# An antibody against the exposed strand of a YgiT-type zinc finger

A threonine sits at the centre of this site, on a strand of a YgiT-type zinc finger protein from Bacillota. It is flanked by aspartates and has its backbone open to hydrogen bonding. The binder is an antibody Fv that approaches it with both variable domains. All structures and binding changes described here come from computation, and none from laboratory measurement.

Target sequence: MNGFCEKCRDTVDYNVKMIDKKKEIKGKMILYVGKEAYCAECKEEIFVPEVRDYNLRELDTAYRKVEN

Starting binder: VH: QVQLVQSGAEVKKPGSSVKVSCKASGYTFTSGNMNWVRQAPGQGLEWIGQISPSSGSTNYNAKFQGRVTITVDKSTTTAYMELSSLRSEDTAVYFCAGRTGPGSEEEGEYWGQGTTVTVSS VL: DIQMTQSPSSLSASVGDRVTITCKASQDIKKGLAWYQQKPGKAPKFLIYYADTLAWGVPDRFSGSGSGTDFTLTISSLQPEDFATYFCQQKWKLPKTFGQGTKLEIK

Structure prediction before any mutation:
């Protein structure tokens, strides 16, 4: 798994961490398990489109469970 | 002083393999990726792949699928690129390029002098 | 793969001229772009990374700008040693890809 690291200013391997996330939508706190990507070299969090897309799907799933 | 010194020119027959070495000095070898790039005569630059010297993890250009192996020896601060099943279109100058990490005053990317590989029958 | 297109393919200029070379990416690469200078028979030399940051030891007459898909390398006052071929490279997504090059010749 690789992505661009802003600190390293290069395309590097990254590690994925599962993490509890929360988001308020229409006054309700939505809890879900998401992912975060970290540069394997400098350890800072990096943007990975696939990770963002995963988190959006998990948020949507969790929101539908509490939607009336 | 950052320096990358590559092995000498090679003449190869189609179907054989070549292994090019790249000795790095003057920086922390594990601070950034080592890249391999080639340039055919009169042509532009083509990225072959990269390796993290700290983890050994590799990423290859799919164009070289199944034919390239990039390795490092941390004890000698040397990277290697092996290309197998050589064809005439593999004739090129092969470069190594080392990325120095963001903690260095001389942060950058440094290139070896190039290794000419000629593939002819 | 991300295609990198440079413009112009070649140009002639005189010492002291201001020179501008452009590089266009086929998709958004943010600021994941580097510029290189290559003289005949030599390895490329790293000039600029992260679109606009000068590499160590590069003269300040070189500058880079841009983000997204459109990038520019500028030489503010051309020197005799600047006659070379210039390449851009995107580092945003693997495989890393180069522009086809811009040959800068003395007029």
């Amino acid at each position: 798994m690789n992505g661009f690291c802003e600190k390293c200013r290069d395309t590097v391997d990254y590690n994925v961490k599962m993490i509890d996330k929360k988001k308020e939508i229409k006054g309700k706190m939505i809890l879900y398990v998401g992912k975060e990507a970290y540069c394997a070299e400098c350890k800072e969090e990096i943007f990975v489109p696939e990770v963002r897309d995963y988190n959006l799907r998990e948020l949507d799933t969790a929101y539908r469970k509490v939607e009336n | 002083q950052v320096q990358l010194v590559q092995s000498g020119a090679e003449v190869k027959k189609p179907g054989s393999s070549v292994k090019v070495s790249c000795k790095a000095s003057g920086y922390t070898f594990t601070s950034g990726n080592m890249n391999w790039v080639r340039q055919a005569p009169g042509q532009g630059l083509e990225w072959i792949g990269q390796i993290s010297p700290s983890s050994g993890s590799t990423n290859y250009n799919a164009k070289f699928q199944g034919r390239v192996t990039i390795t490092v020896d941390k004890s000698t601060t040397t990277a290697y690129m092996e290309l197998s099943s050589l064809r005439s279109e593999d004739t090129a100058v092969y470069f190594c390029a080392g990325r120095t990490g963001p903690g260095s005053e001389e942060e950058g990317e440094y290139w070896g002098q190039g290794t000419t590989v000629t593939v002819s029958s | 793969d991300i295609q990198m297109t440079q413009s112009p393919s070649s140009l002639s200029a005189s010492v002291g001229d201001r020179v501008t070379i452009t590089c266009k990416a086929s998709q958004d690469i943010k600021k994941g772009l580097a510029w290189y200078q290559q003289k005949p028979g030599k390895a490329p030399k790293f000039l600029i990374y992260y679109a606009d940051t000068l590499a160590w030891g590069v003269p300040d007459r070189f500058s880079g700008s841009g983000s997204g898909t459109d990038f520019t390398l500028t030489i503010s006052s051309l020197q005799p040693e600047d006659f070379a071929t210039y390449f851009c490279q995107q580092k945003w997504k693997l495989p890393k890809t180069f522009g086809q090059g811009t040959k800068l010749e003395i007029k």

Residues are numbered sequentially along each chain, without an antibody numbering scheme. Binder residues are marked heavy-chain or light-chain, and the rest belong to the target.

In the starting model, the central threonine, T11, hydrogen-bonds to heavy-chain N33 and Q50 and light-chain K91. The heavy chain also reaches N2, K7, C8, D13 and E41. The light chain lies against N2, F4, E6 and R9, and light-chain K96 forms a salt bridge with D10. Each mutant carries one swap and is compared with the template, the best design up to that point.

## Around N2, T11 and D13

Introduced into the starting binder, light-chain L94I is a predicted setback for binding. The leucine, in CDR-L3, packs against N2 and T11, and isoleucine does the same. Elsewhere, the light-chain K91 and W92 backbones gain hydrogen bonds to T11 and heavy-chain R99 pairs with D10, while heavy-chain S54 loses E41. These contacts do not explain the setback, though moving the side chain's branch nearer the backbone may spoil the fit.

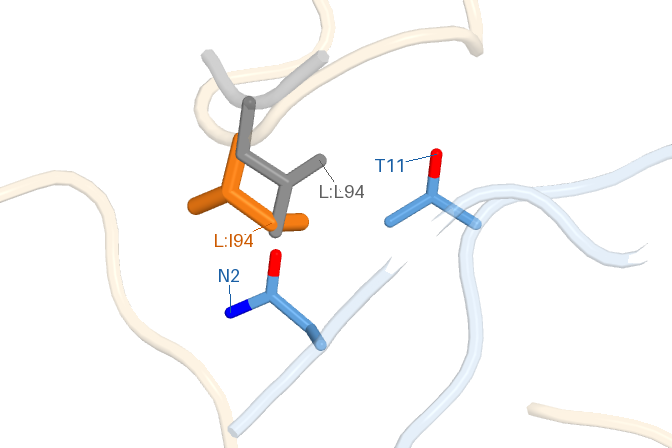
Light-chain L94I beside N2 and T11, with the old side chain in gray, the new one in orange and target residues in blue. These views use one predicted model apiece and draw its polar contacts as dashes; the description keeps to bonds found in a majority of the models.

Heavy-chain N59T leaves the modelled binder about as sticky toward the target as before. The asparagine, in CDR-H2, hydrogen-bonds to N2 and D13, whereas the shorter threonine only grazes N2. Those bonds seem to contribute little, perhaps because water serves these polar groups nearly as well. The template keeps its asparagine.

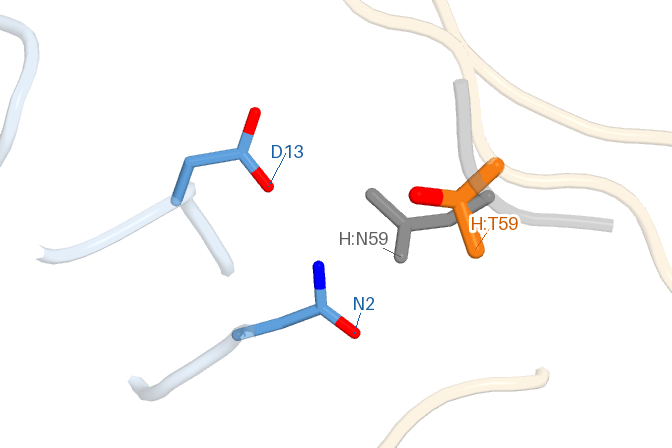
Heavy-chain N59T with target residues N2 and D13.

Predicted affinity after heavy-chain N33Y is essentially unchanged. The asparagine, in CDR-H1, bonds to the T11 backbone. Tyrosine gives that up, packs against V12 and E41, and bonds to D13 and its backbone. The new contacts may simply offset the lost one, and the swap is not kept.

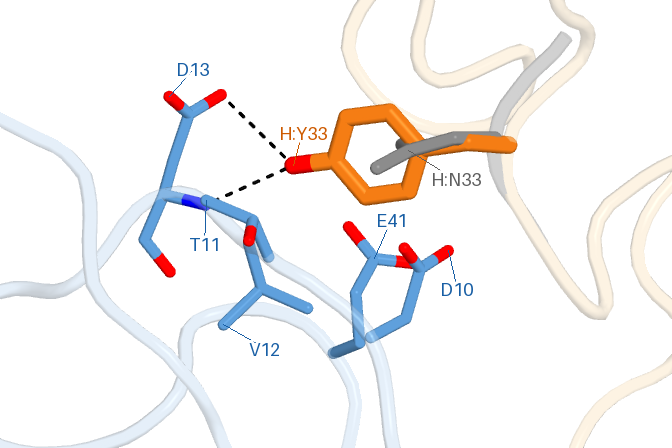
Heavy-chain N33Y with target residues D10, T11, V12, D13 and E41.

## The light chain over N2 and F4

With light-chain L94M, the binder is expected to bind much less strongly. Leucine's packing on N2 and T11 gives way to a model too uncertain for contacts to be read. Methionine is hydrophobic too, but unbranched and more flexible, so hydrophobicity alone appears insufficient here.

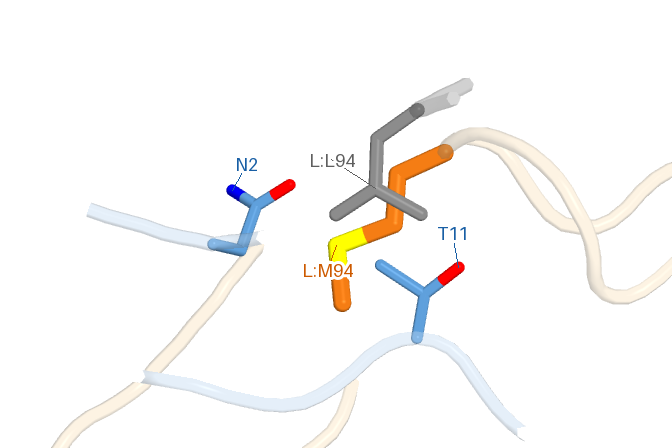
Light-chain L94M with target residues N2 and T11.

The interaction made by the light-chain G32D mutant is computed to be far weaker than the template's. The glycine, in CDR-L1, only just reaches F4, and with aspartate no reliable binding arrangement emerges. A plausible reading is that the swap crowds a close approach and also places a negative charge beside an aromatic ring and near the acidic E6.

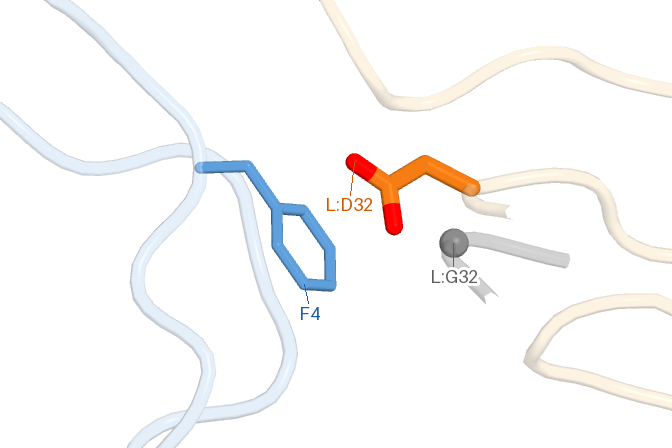
Light-chain G32D with target residue F4.

Introducing light-chain L94V lowers the predicted affinity. Again the model cannot place the binder with confidence, so the fate of the contacts with N2 and T11 is unknown. Valine is shorter than leucine and, like isoleucine, branches next to the backbone. The starting design remains the template.

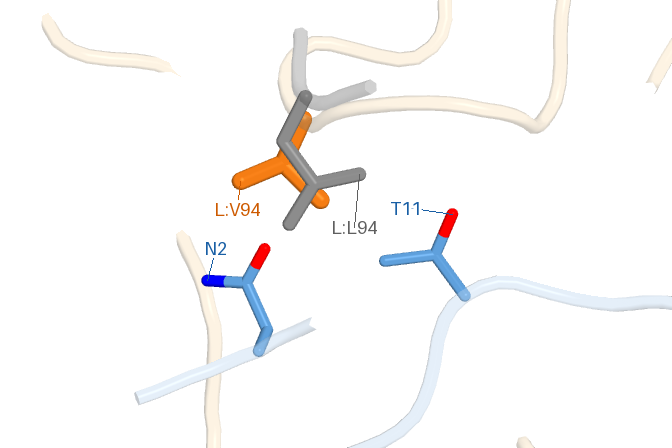
Light-chain L94V with target residues N2 and T11.

## The light chain from R9 to T11

Light-chain Y49Q is a predicted improvement for binding. This framework position just before CDR-L2 packs against R9, whether it holds tyrosine or glutamine. The differences appear across the interface, where heavy-chain N33 gains a hydrogen bond to D10, and heavy-chain R99 bonds to the R9 backbone and packs on D10. The slimmer, more flexible side chain may let this stretch of the target settle against the heavy chain. This mutant becomes the template.

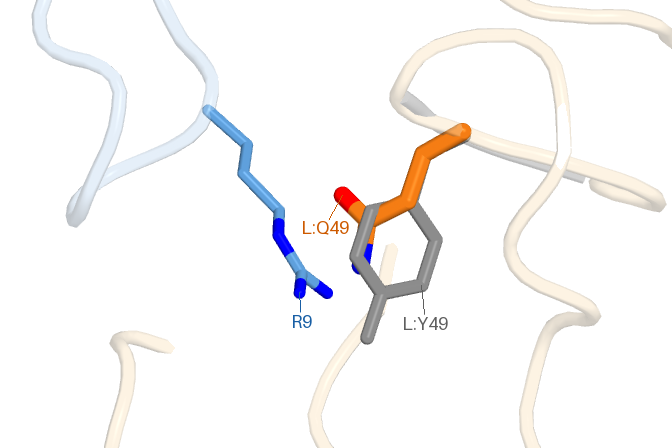
Light-chain Y49Q with target residue R9.

On that template, light-chain G32Y makes the modelled binder less sticky. Where glycine brushes F4, tyrosine packs on F4 and E6 and hydrogen-bonds to E6. Heavy-chain S55 also gains a bond to E41, but CDR-H3 changes its hold: heavy-chain P102 and E107 now lie against R9, P102 leaves K7 and C8, and heavy-chain R99 loses the C8 backbone. The ring probably displaces the target to make its own contacts. Together with the aspartate result, this suggests that the position is best left without a side chain.

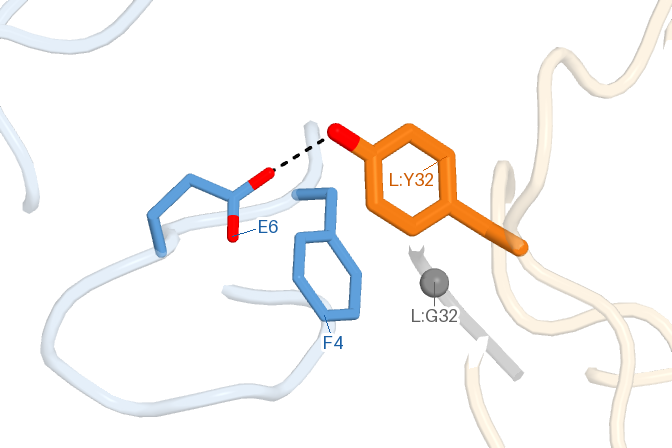
Light-chain G32Y with target residues F4 and E6.

Computed affinity after light-chain T53S stays about level. Both threonine and serine make only glancing contact with R9 from CDR-L2. The methyl group that distinguishes them seems to do little at this rim of the interface, and threonine stays.

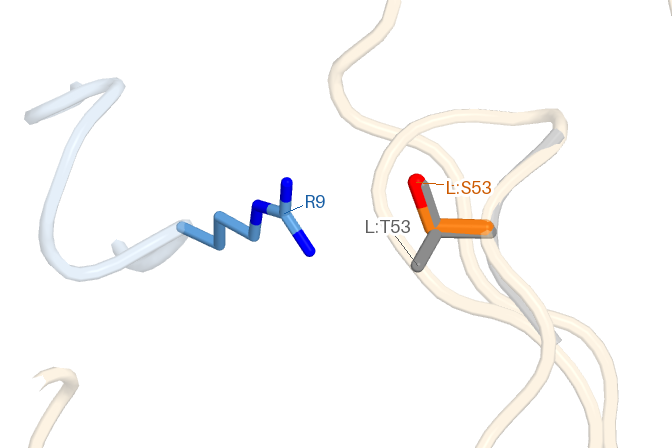
Light-chain T53S with target residue R9.

If light-chain L94I is made on the template carrying light-chain Q49, the binder is expected to bind less strongly. Isoleucine still packs on N2 and T11. The light-chain K91 and W92 backbones again gain bonds to T11, and K91 packs on D10. However, heavy-chain N33 loses both D10 and the T11 backbone, and heavy-chain S54 loses E41. The strand may be shifting toward the light chain at the heavy chain's expense.

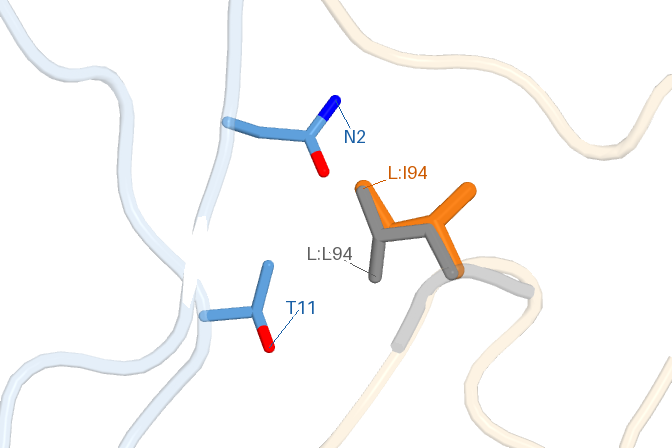
Light-chain L94I, on the light-chain Q49 template, with target residues N2 and T11.

The light-chain L94V mutant of the same template also loses predicted strength. Valine retains leucine's packing on T11 but no longer reaches N2. Light-chain K91 gains packing on D10 and a backbone bond with T11 while leaving F4. The heavy-chain bonds from N33 to D10 and from R99 to the R9 backbone disappear. Since isoleucine, methionine and valine all fall short, leucine's particular combination of length and branching seems to be what suits this spot.

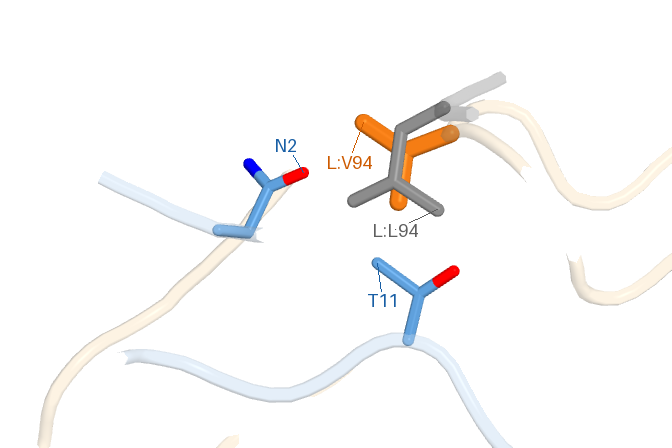
Light-chain L94V, on the light-chain Q49 template, with target residues N2 and T11.

## The heavy chain between D13 and E41

Introducing heavy-chain N33Q raises the predicted affinity. In the template, asparagine bonds to D10 and the T11 backbone. Glutamine, one methylene longer, lets go of D10 but keeps the T11 bond and packs against V12 and E41. Light-chain K91 now packs on D10, forms a salt bridge with it and pairs backbone to backbone with T11. Heavy-chain S54 loses E41, and heavy-chain R99 loses its contacts with the R9 backbone and D10.

Tyrosine, tried on the starting design, also reaches V12 and E41 but abandons T11. Glutamine's advantage may lie in doing both jobs. It joins light-chain Q49 in the template.

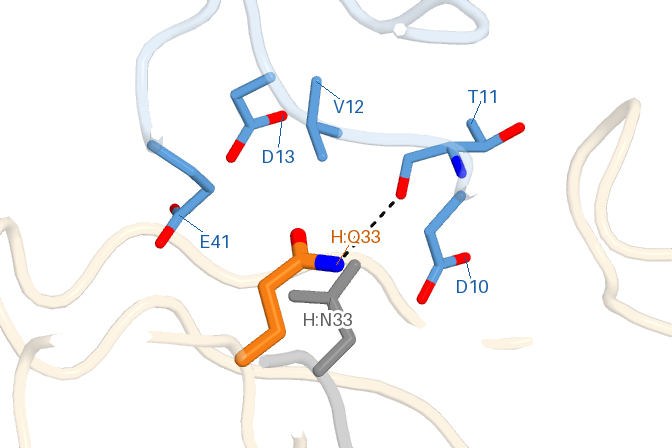
Heavy-chain N33Q with target residues D10, T11, V12, D13 and E41.

Heavy-chain S54D makes the binder no more or less sticky in the predictions. By now this CDR-H2 serine has no stable contact with the target, and aspartate adds a salt bridge to K43. Exposed ion pairs often do little more than repay the cost of shedding water, which may be the case here. The serine is retained.

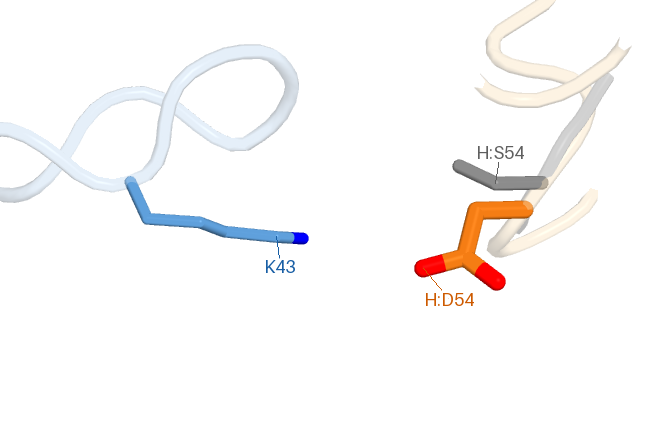
Heavy-chain S54D with target residue K43.

Predicted affinity after heavy-chain S52T is improved. The serine, also in CDR-H2, hydrogen-bonds to E41, whereas threonine bonds to D13. E41 finds other partners: heavy-chain Q33 exchanges its packing on V12 and E41 for a hydrogen bond to E41, and heavy-chain R99 forms a salt bridge with it. R99 also packs on D10 again and releases the C8 backbone. The added methyl may orient the hydroxyl toward D13, allowing a better sharing of the acidic groups. The swap enters the template.

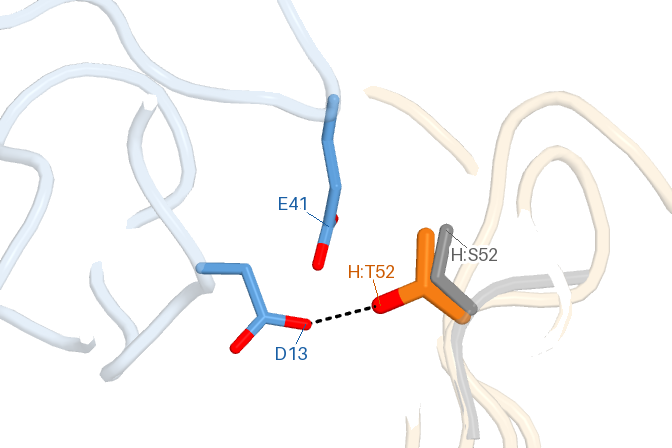
Heavy-chain S52T with target residues D13 and E41.

Edited by heavy-chain T52K, the binder is expected to bind far less strongly. Threonine's bond to D13 is replaced by lysine packing against E41 and forming a salt bridge with it. Meanwhile light-chain K91 loses its salt bridge with D10 and its backbone pairing with T11. The charge suits this acidic patch, but the long side chain probably disturbs the seating of the strand. Threonine stays.

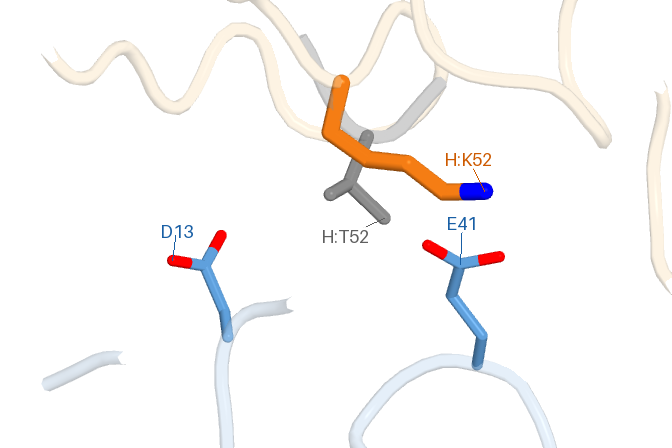
Heavy-chain T52K with target residues D13 and E41.

## The whole interface

The best design carries light-chain Y49Q, heavy-chain N33Q and heavy-chain S52T. It is predicted to bind far better than the starting antibody, with a confidently modelled interface.

Final binder: VH: QVQLVQSGAEVKKPGSSVKVSCKASGYTFTSGQMNWVRQAPGQGLEWIGQITPSSGSTNYNAKFQGRVTITVDKSTTTAYMELSSLRSEDTAVYFCAGRTGPGSEEEGEYWGQGTTVTVSS VL: DIQMTQSPSSLSASVGDRVTITCKASQDIKKGLAWYQQKPGKAPKFLIQYADTLAWGVPDRFSGSGSGTDFTLTISSLQPEDFATYFCQQKWKLPKTFGQGTKLEIK

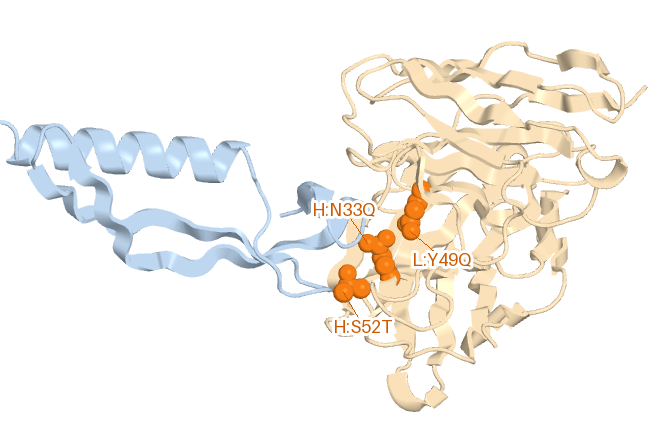
The whole final complex, with the target in pale blue, the binder in pale orange and the side chains that differ from the start as orange spheres.

The predictions favor a binder that holds the T11 strand from both sides and surrounds the nearby acids with polar and basic groups. Heavy-chain Q33 and Q50 and the light-chain K91 and W92 backbones hydrogen-bond to T11. Light-chain K91 and K96 pair with D10, and heavy-chain R99 pairs with both D10 and E41. Heavy-chain T52, S57 and N59 bond to D13. Around this core, light-chain Y50 and W92 cover F4, and heavy-chain P102 rests on K7 and C8, although these positions are among those never varied.

Where alternatives are compared, the models prefer a long, neutral amide at heavy-chain 33 and a small, branched hydroxyl side chain at heavy-chain 52. They favor glutamine over tyrosine at light-chain 49, leucine at light-chain 94 and glycine at light-chain 32. Heavy-chain 54 and 59 and light-chain 53 tolerate the swaps tried without benefiting from them.

The predictions argue against bulk or negative charge at light-chain 32, other aliphatic shapes at light-chain 94 and a lysine at heavy-chain 52. On this target, a new salt bridge or a larger patch of packing is not enough to improve predicted binding, and each must be weighed against the contacts it displaces.